# A minibinder against 4-(cytidine 5'-diphospho)-2-C-methyl-D-erythritol kinase

The target is 4-(cytidine 5'-diphospho)-2-C-methyl-D-erythritol kinase from Paenibacillus darwinianus, an enzyme of the non-mevalonate route to isoprenoids. The sequence used here may represent a single domain.

Target sequence: MRVYEKAPAKINLLLDVLHKRNDGFHEVEMIMTMVDLADRLTMEELPRDTIIISSQAGYIPLDEKNLAFQAARLIKDRYDVRKGVYIHLDKHIPVAAGLAGGSSDAAAALRGLNRLWGLNISKEELARLGAELGSDVPFCVTGGTAVARGRGEWLEP

The site combines a largely hydrophobic strand surface with neighboring loops, one of them rich in alanine and glycine. Facing it is an 89-residue minibinder.

Starting binder sequence: MKINEENAKKQLREEAKKRGIKKVKNIRKLDEDYVELEDGDYWEVLFLVELDDIPFVAYGRAPDDDYDEDDQKFTFDFYRFLNPIPLNQ

Computed backbone of the complex, before any changes:
């Protein structure tokens, strides 16, 4: 059985600086959204209990430093999955600050392994698992567009 | 060394012109980074930009050679948003 998932890039936009807060920071409005640049993941079960990552890209790690690898390990550990998986990363998202390619790959791996192994994990729980992998992973699990407001500490120089 | 933002914007405009874009407006840096890859080190930059009144993200990359920052040579790609974004011009 083979499973496919898209991993679109994420972008943050400063939409507005609303007002100065009592703590001296500004209340800001930000949009998190996705662009039409995406990696593609192909996931396939292996008979040996191992995690193998491959990619056409020479610039990413293929071991435990890769967030898709970490997503697979997390799922296997949390749900006691003893089956192996082969994940091919067709990388199109460049390594760049603010595009979240690795986080989107991890999110795609969570979604795909959920289907590959029939784990029936809810989207909300996948997002919670994603938070253990990185702060951007929950949004990448859900996708779409989100608005966030808060202090300006995310925008400090 | 760092990114020469004005040089990067100039090259962004040149690339847009090569692609037949008539209007390039509201170029705003979103982020920049330094990346160490197996095939070399690079400076990377993200811009929000309007190309013929349509918002795009422009991704620029320049090798970290012995170049003066004024001689940085960027390549650019442009990506559309999957969902409409509010533009408050």
């Amino acid at each position: 059985m083979r499973v496919y998932e898209k991993a679109p890039a994420k972008i943050n936009l400063l939409l507005d600086v609303l007002h100065k807060r009592n703590d001296g920071f500004h209340e800001v409005e930000m949009i998190m959204t996705m662009v039409d640049l995406a990696d593609r993941l192909t996931m396939e079960e292996l008979p040996r209990d191992t995690i193998i990552i491959s990619s056409q890209a020479g610039y990413i790690p293929l071991d435990e430093k890769n967030l898709a690898f970490q997503a697979a390990r997390l799922i296997k550990d949390r749900y006691d999955v003893r089956k192996g998986v082969y994940i091919h990363l067709d990388k199109h998202i460049p390594v760049a600050a603010g595009l979240a390619g690795g986080s989107s790959d991890a999110a795609a791996a969570l979604r795909g392994l959920n289907r590959l192994w029939g784990l029936n994990i809810s989207k909300e729980e996948l997002a919670r698992l994603g938070a253990e992998l990185g702060s951007d992973v929950p949004f990448c699990v859900t996708g779409g567009t989100a608005v966030a407001r808060g202090r300006g500490e995310w925008l400090e120089p | 060394m760092k990114i020469n933002e004005e040089n990067a914007k100039k090259q962004l405009r040149e690339e847009a012109k090569k692609r037949g874009i008539k209007k390039v407006k509201n170029i705003r840096k979103l982020d920049e980074d330094y990346v160490e890859l197996e095939d070399g080190d690079y400076w990377e930059v993200l811009f929000l930009v309007e190309l013929d009144d349509i918002p795009f993200v422009a991704y620029g990359r320049a090798p970290d050679d012995d170049y003066d920052e004024d001689d940085q040579k960027f390549t650019f790609d442009f990506y559309r948003f999957l969902n409409p974004i509010p533009l408050n011009q």

All structures and binding outcomes described here come from computational prediction, and none has been measured in an experiment.

At the start, the binder's first three strands lie against the target loop running from P94 to L99. The fourth strand and the loop after it cover a second patch, which includes target I11, L13 and T33 through L37. Each trial mutates the incumbent, the best design so far, and is judged against it.

## The binder's strands and the target loops they face

Trial 1 makes four mutations: D to E at position 33, L to V at position 37, L to I at position 48 and I to L at position 85. Computed binding is essentially unchanged, and the starting design remains the incumbent. On the first strand, the longer E33 gains a hydrogen bond to the backbone of target A97, while I48 on the second settles against target L13. Loop position 85 touches target L13 with either side chain. However, the shorter V37 loses target Y59, and binder V35 loses target V95, so gains and losses may cancel.

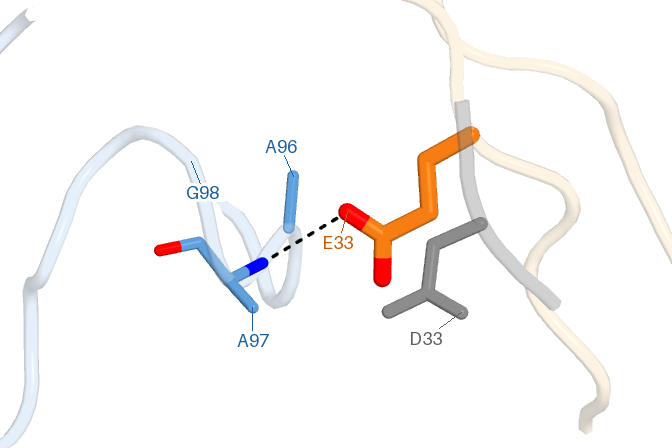
D to E at binder position 33, with the old side chain in gray, the new one in orange and target A96, A97 and G98 in blue. In every panel, a dashed line is a polar contact in that particular model; a bond that most other predictions lack is treated as absent in the text.

Trial 2 pairs D to N at position 31 with Y to F at position 59. Computed binding goes up, and both mutations enter the incumbent. On the first strand, D31 rests against target A97, whereas N31 hydrogen bonds to its backbone; an amide can donate such a bond as well as accept one. On the third strand, F59 keeps the tyrosine's contact with target P94 while shedding a hydroxyl, which may suit that nonpolar neighbor. The trial does not separate the two contributions.

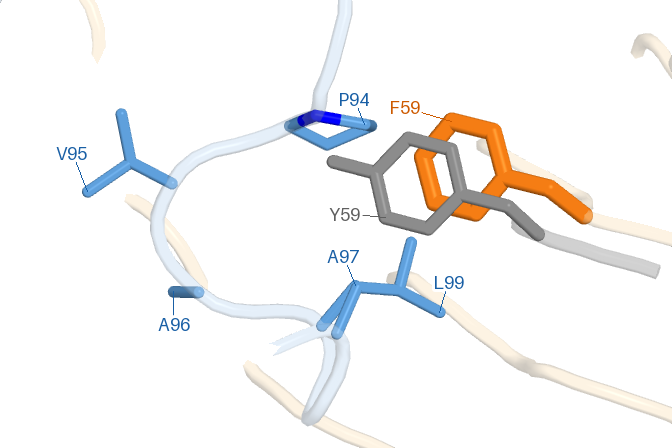
Y to F at binder position 59, beside target P94, V95, A96, A97 and L99.

In trial 3, the mutation is E to I at position 44, on the second strand. Predicted stability holds level, so the incumbent keeps E44. The glutamate only grazes target P94 and A96, and the isoleucine only grazes A96. Exchanging a charge for a hydrophobic group apparently achieves little when no firm contact follows.

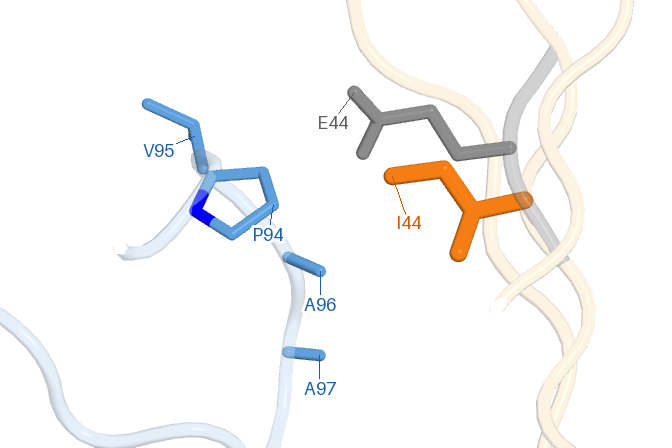
E to I at binder position 44, with target P94 through A97.

Trial 4 changes Y to R at position 79, on the fourth strand. This is predicted to destabilize the complex and is not kept. Binder Y79 lies across target V35 and L37, while the arginine contacts target D36 and L37. Although it now sits by an acidic residue, its flexible, charged side chain probably covers this hydrophobic patch less well than an aromatic ring does.

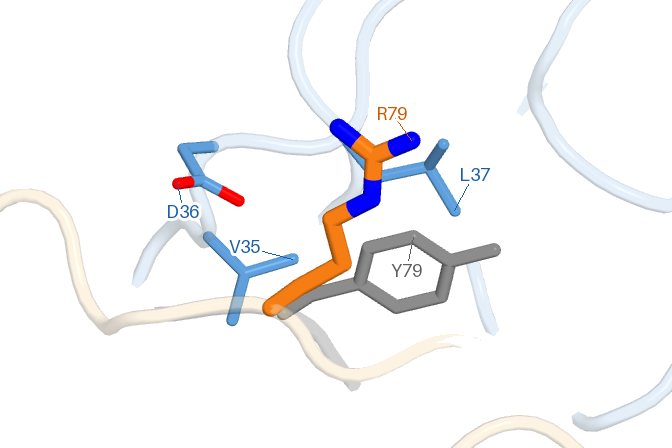
Y to R at binder position 79, next to target V35, D36 and L37.

Trial 5 tries E to T at position 44. The mutation is predicted to stabilize the complex, and T44 is carried forward. The threonine sits firmly against target A96, and the first strand adjusts: binder D33 closes on target A97, binder L37 meets target V95, and binder N31 trades its hydrogen bond for simple contact with target A97. Farther off, binder N83 loosens from target G144. Since isoleucine also removes the charge and is also branched, the benefit plausibly comes from threonine's smaller size or its hydroxyl, allowing a closer fit to the loop.

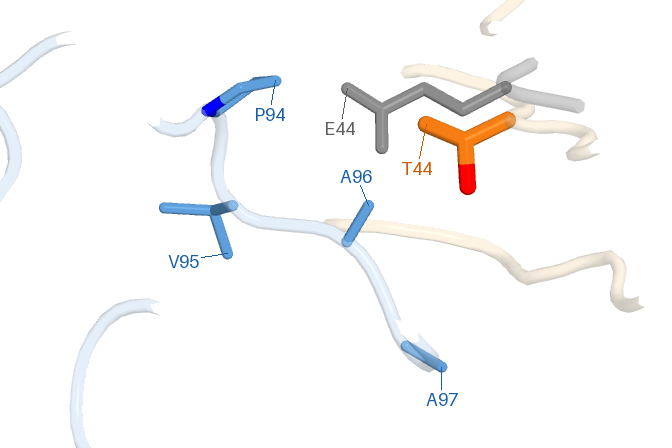
E to T at binder position 44, facing target P94, V95, A96 and A97.

Trial 6 restores a starting residue, with N to D at position 31. Computed binding hardly moves, and the incumbent retains N31. Both side chains lean on target A97, so the amide seems dispensable here. This hints that F59 supplies the gain in trial 2, though the comparison is imperfect because the N31 hydrogen bond has already disappeared with the arrival of T44.

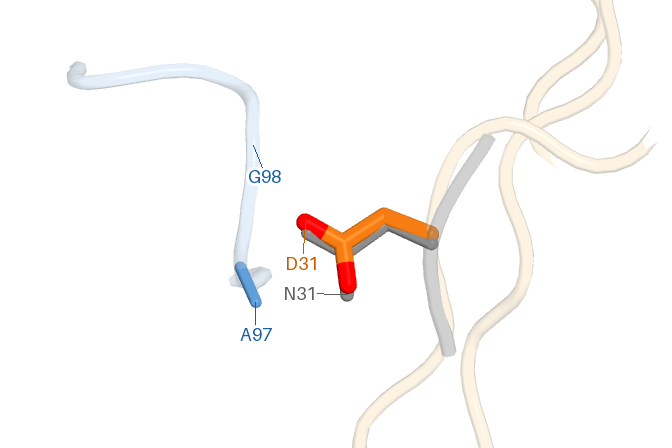
N to D at binder position 31, near target A97 and G98.

## Hydrophobic contacts across the two patches

Trial 7 combines N to V at position 31, V to Y at position 35, Y to E at position 79 and L to W at position 82. Computed binding goes down sharply, and all four are discarded. The variant cannot be placed reliably on the target, so only the old contacts offer clues.

In the incumbent, binder N31 and V35 touch target A97 and V95, respectively, and binder Y79 covers target V35 and L37. The binder's loop residue L82 nestles among target P8, M34, V35 and D36, with a main-chain hydrogen bond to M34. Large rings may crowd positions 35 and 82, and glutamate would put a charge on a nonpolar patch, but no single mutation can be blamed.

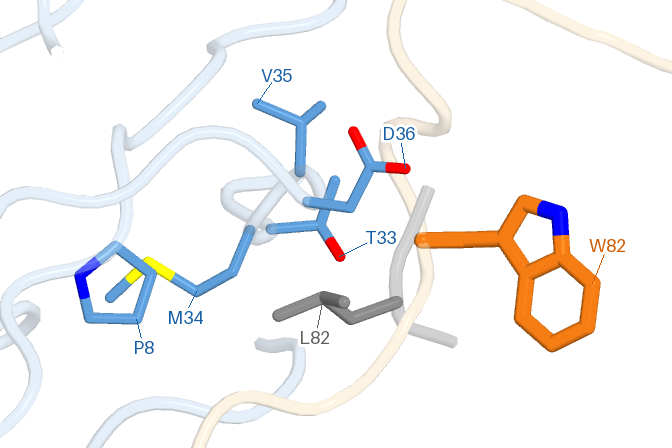
L to W at binder position 82, with the variant laid onto the earlier design's pose among target P8 and T33 through D36.

Trial 8 introduces L to Y at position 46 and F to V at position 59. The pair is predicted to destabilize the complex severely, leaving the incumbent in place. Again, no dependable bound arrangement emerges. Before the change, L46 on the second strand meets target G98 and L99, and binder F59 covers target P94 and A96. One mutation adds bulk and a hydroxyl while the other removes a ring, and either could spoil the match to this loop.

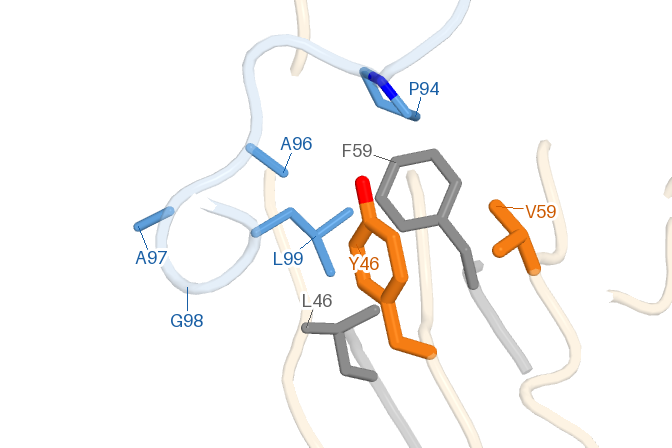
L to Y at binder position 46 and F to V at position 59, with target P94, A96, A97, G98 and L99.

## The rim of the site

Trial 9 brings M to G at position 1, N to D at position 31, E to P at position 38 and N to D at position 83. Together they are predicted to stabilize the complex, and this variant becomes the incumbent.

Binder N83 only brushes target T33, M34, G144 and T145, but D83 hydrogen bonds to both the backbone and the side chain of T145. A carboxylate is a good acceptor for a backbone NH and a threonine hydroxyl. In another binder loop, E38 skims target G58, whereas P38 lies against target Y59, a familiar pairing of proline with an aromatic ring. Position 1 has no lasting contact in either form, and position 31 stays on target A97. D83 and P38 are therefore the likelier contributors, although neither is tested alone.

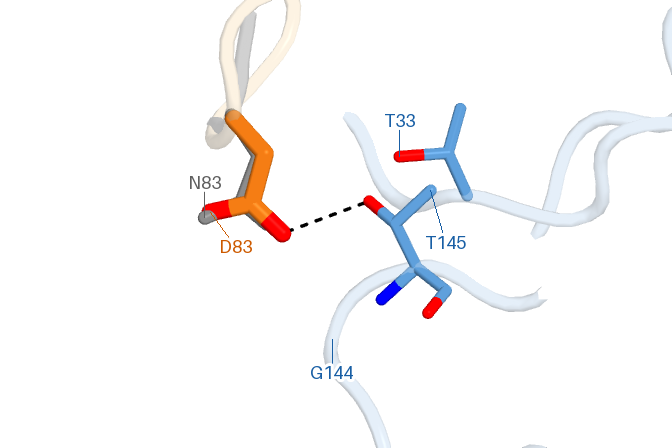
N to D at binder position 83, alongside target T33, G144 and T145.

Trial 10 reverses a charge on the first strand, with R to E at position 28. There is no appreciable change in computed binding, and R28 stays. The arginine donates a hydrogen bond to the backbone of target L14, while the glutamate makes no persistent contact. That bond appears to be worth little, perhaps because water can readily replace it.

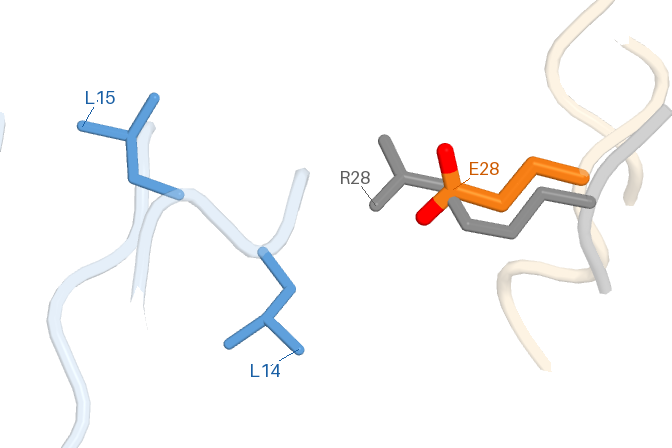
R to E at binder position 28, near target L14 and L15.

## The binder's C-terminal loop and the strands alongside

Trial 11 makes two aromatic exchanges, F to Y at position 59 and F to W at position 81. Computed binding goes down steeply, and neither is adopted. The variant's position on the target is too uncertain to interpret. In the incumbent, F59 contacts target P94 and A96, and F81 fits among target I11, L13, T33 and V35. Because the starting design docks with tyrosine at position 59, suspicion falls mainly on W81, whose larger ring may not fit.

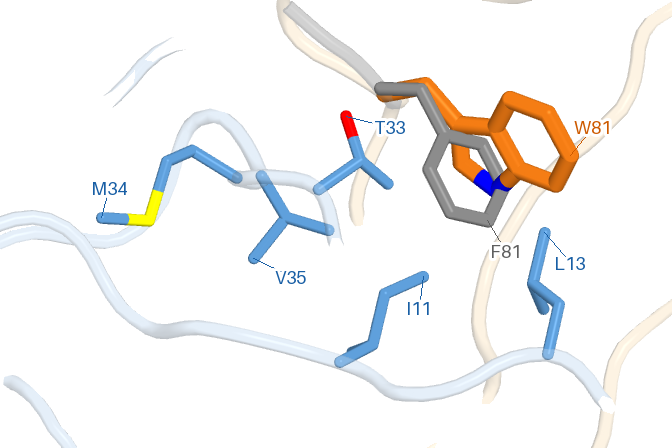
F to W at binder position 81, among target I11, L13, T33, M34 and V35.

Trial 12 changes D to E at position 31, L to I at position 37, F to E at position 81 and I to K at position 85. The set is predicted to destabilize the complex greatly and is dropped. Binder E81 hydrogen bonds to target T33 and T145 but gives up the phenylalanine's contacts with target I11, L13 and V35. Binder K85 leaves target L13 and merely grazes G144. On the first strand, position 31 moves from target A97 to G98, and position 37 from target V95 to Y59.

The whole binder shifts. Its Y42 gains a hydrogen bond to the backbone of target V95, but its P38, V57 and D83 lose their holds on target Y59, V35 and the T145 backbone, respectively. The new polar contacts seem a poor exchange for buried hydrophobic surface.

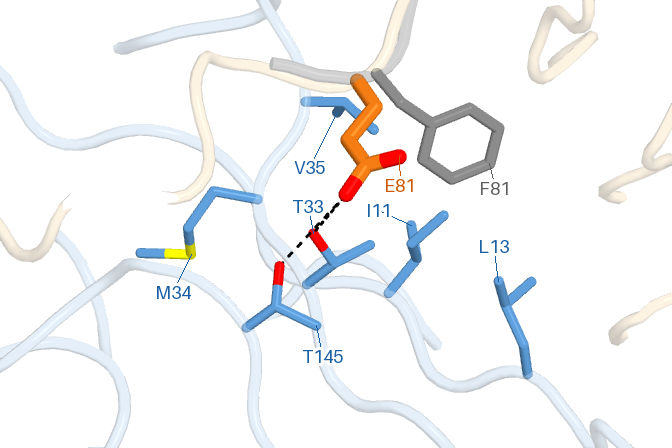
F to E at binder position 81, with target I11, L13, T33, M34, V35 and T145.

In trial 13, the mutations are D to E at position 31, D to N at position 33, L to T at position 37 and I to R at position 85. Computed binding goes down, so the incumbent stands. Binder D31 and D33 both press on target A97, with D33 also bonding to its backbone, but their replacements only skim the loop. Binder T37 loses target V95, and binder R85 loses target L13. Elsewhere, binder V35 slides from target V95 to A96 and binder F59 picks up target A97, while binder P38 and T44 lose their partners. The cost may be spread over several of these loosened contacts.

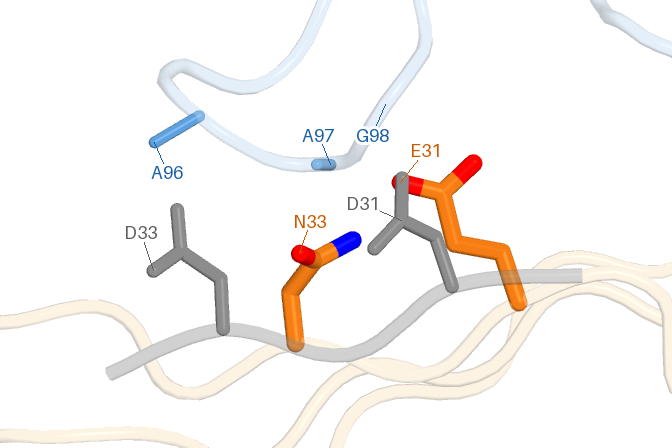
D to N at binder position 33 and D to E at position 31, beside target A96, A97 and G98.

Trial 14 shortens two side chains, with V to A at position 35 and F to A at position 81. Computed binding goes down by a wide margin, and both are rejected. Binder A35 scarcely reaches target V95. Binder A81 has only glancing contact with target M34 and V35, leaving behind I11, L13 and T33. Binder T44 also loses target A96, and binder L82 loses target P8. An unfilled pocket at position 81 is a plausible main cause, though the smaller residue at position 35 may contribute.

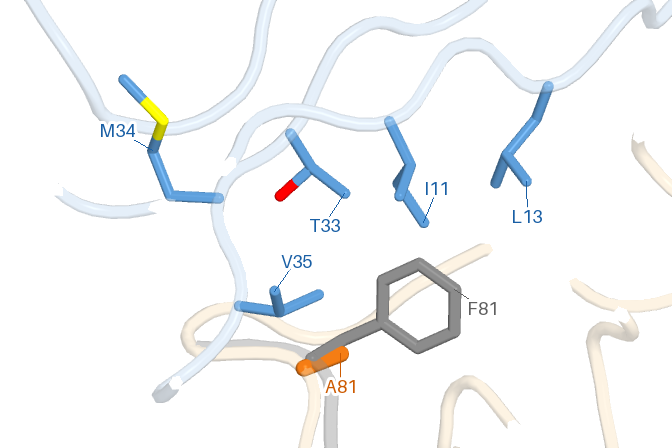
F to A at binder position 81, with target I11, L13, T33, M34 and V35.

## The binder's first helix

Trial 15 changes Q to H at position 11. Predicted stability is about the same, and Q11 is retained. Neither residue makes sustained contact with the target from this helix, which fits the neutral result.

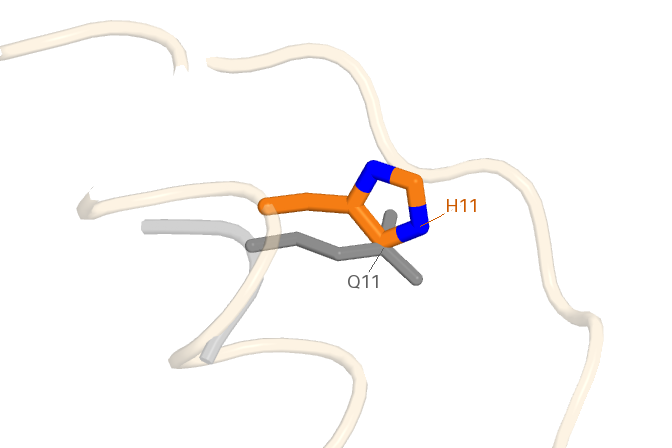
Q to H at binder position 11, with no target residue close enough to be drawn.

## The interface as a whole

The best design is the one from trial 9, with computed binding far above that of the start and a confidently predicted interface. It carries M to G at position 1, E to P at position 38, E to T at position 44, Y to F at position 59 and N to D at position 83. Position 31 has returned to aspartate.

Final binder sequence: GKINEENAKKQLREEAKKRGIKKVKNIRKLDEDYVELPDGDYWTVLFLVELDDIPFVAFGRAPDDDYDEDDQKFTFDFYRFLDPIPLNQ

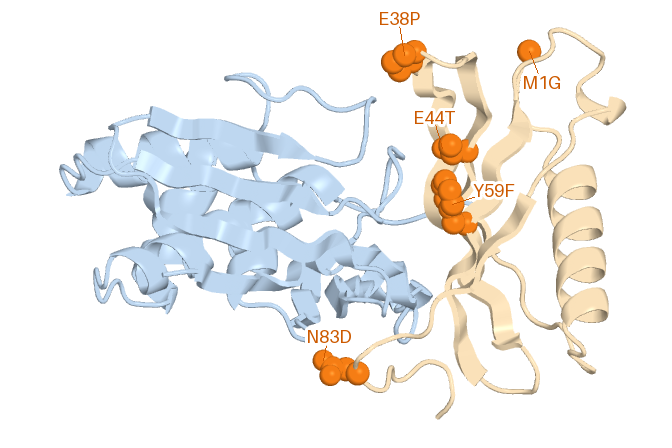
The final complex, with the target in pale blue, the binder in pale orange and the side chains that differ from the start as orange spheres.

The predictions favor a binder that covers both patches with hydrophobic side chains of matching size. On one patch, binder F81 fills the space among target I11, L13, T33 and V35. It is supported by an aromatic Y79, by L82 with its main-chain bond to target M34, and by an aliphatic residue at position 85. Along the target loop from P94 to L99, the favored binder residues are aliphatic V35, L37 and L46, aromatic F59 and a small T44, the only mutation shown to raise computed binding by itself.

Around these contacts, the predictions favor short polar side chains near the target backbone: binder D or N at position 31 and D33 by target A97, and binder D83 by target T145. Binder P38 adds contact with target Y59, while positions 11 and 28 tolerate the replacements tried.

Computed binding suffers in variants that put a charge at binder position 79, 81 or 85, enlarge position 35, 46, 81 or 82, or cut back the ring at position 59 or 81. Most of those warnings come from combined mutations, but together they favor preserving the size and nonpolar character of these contacts.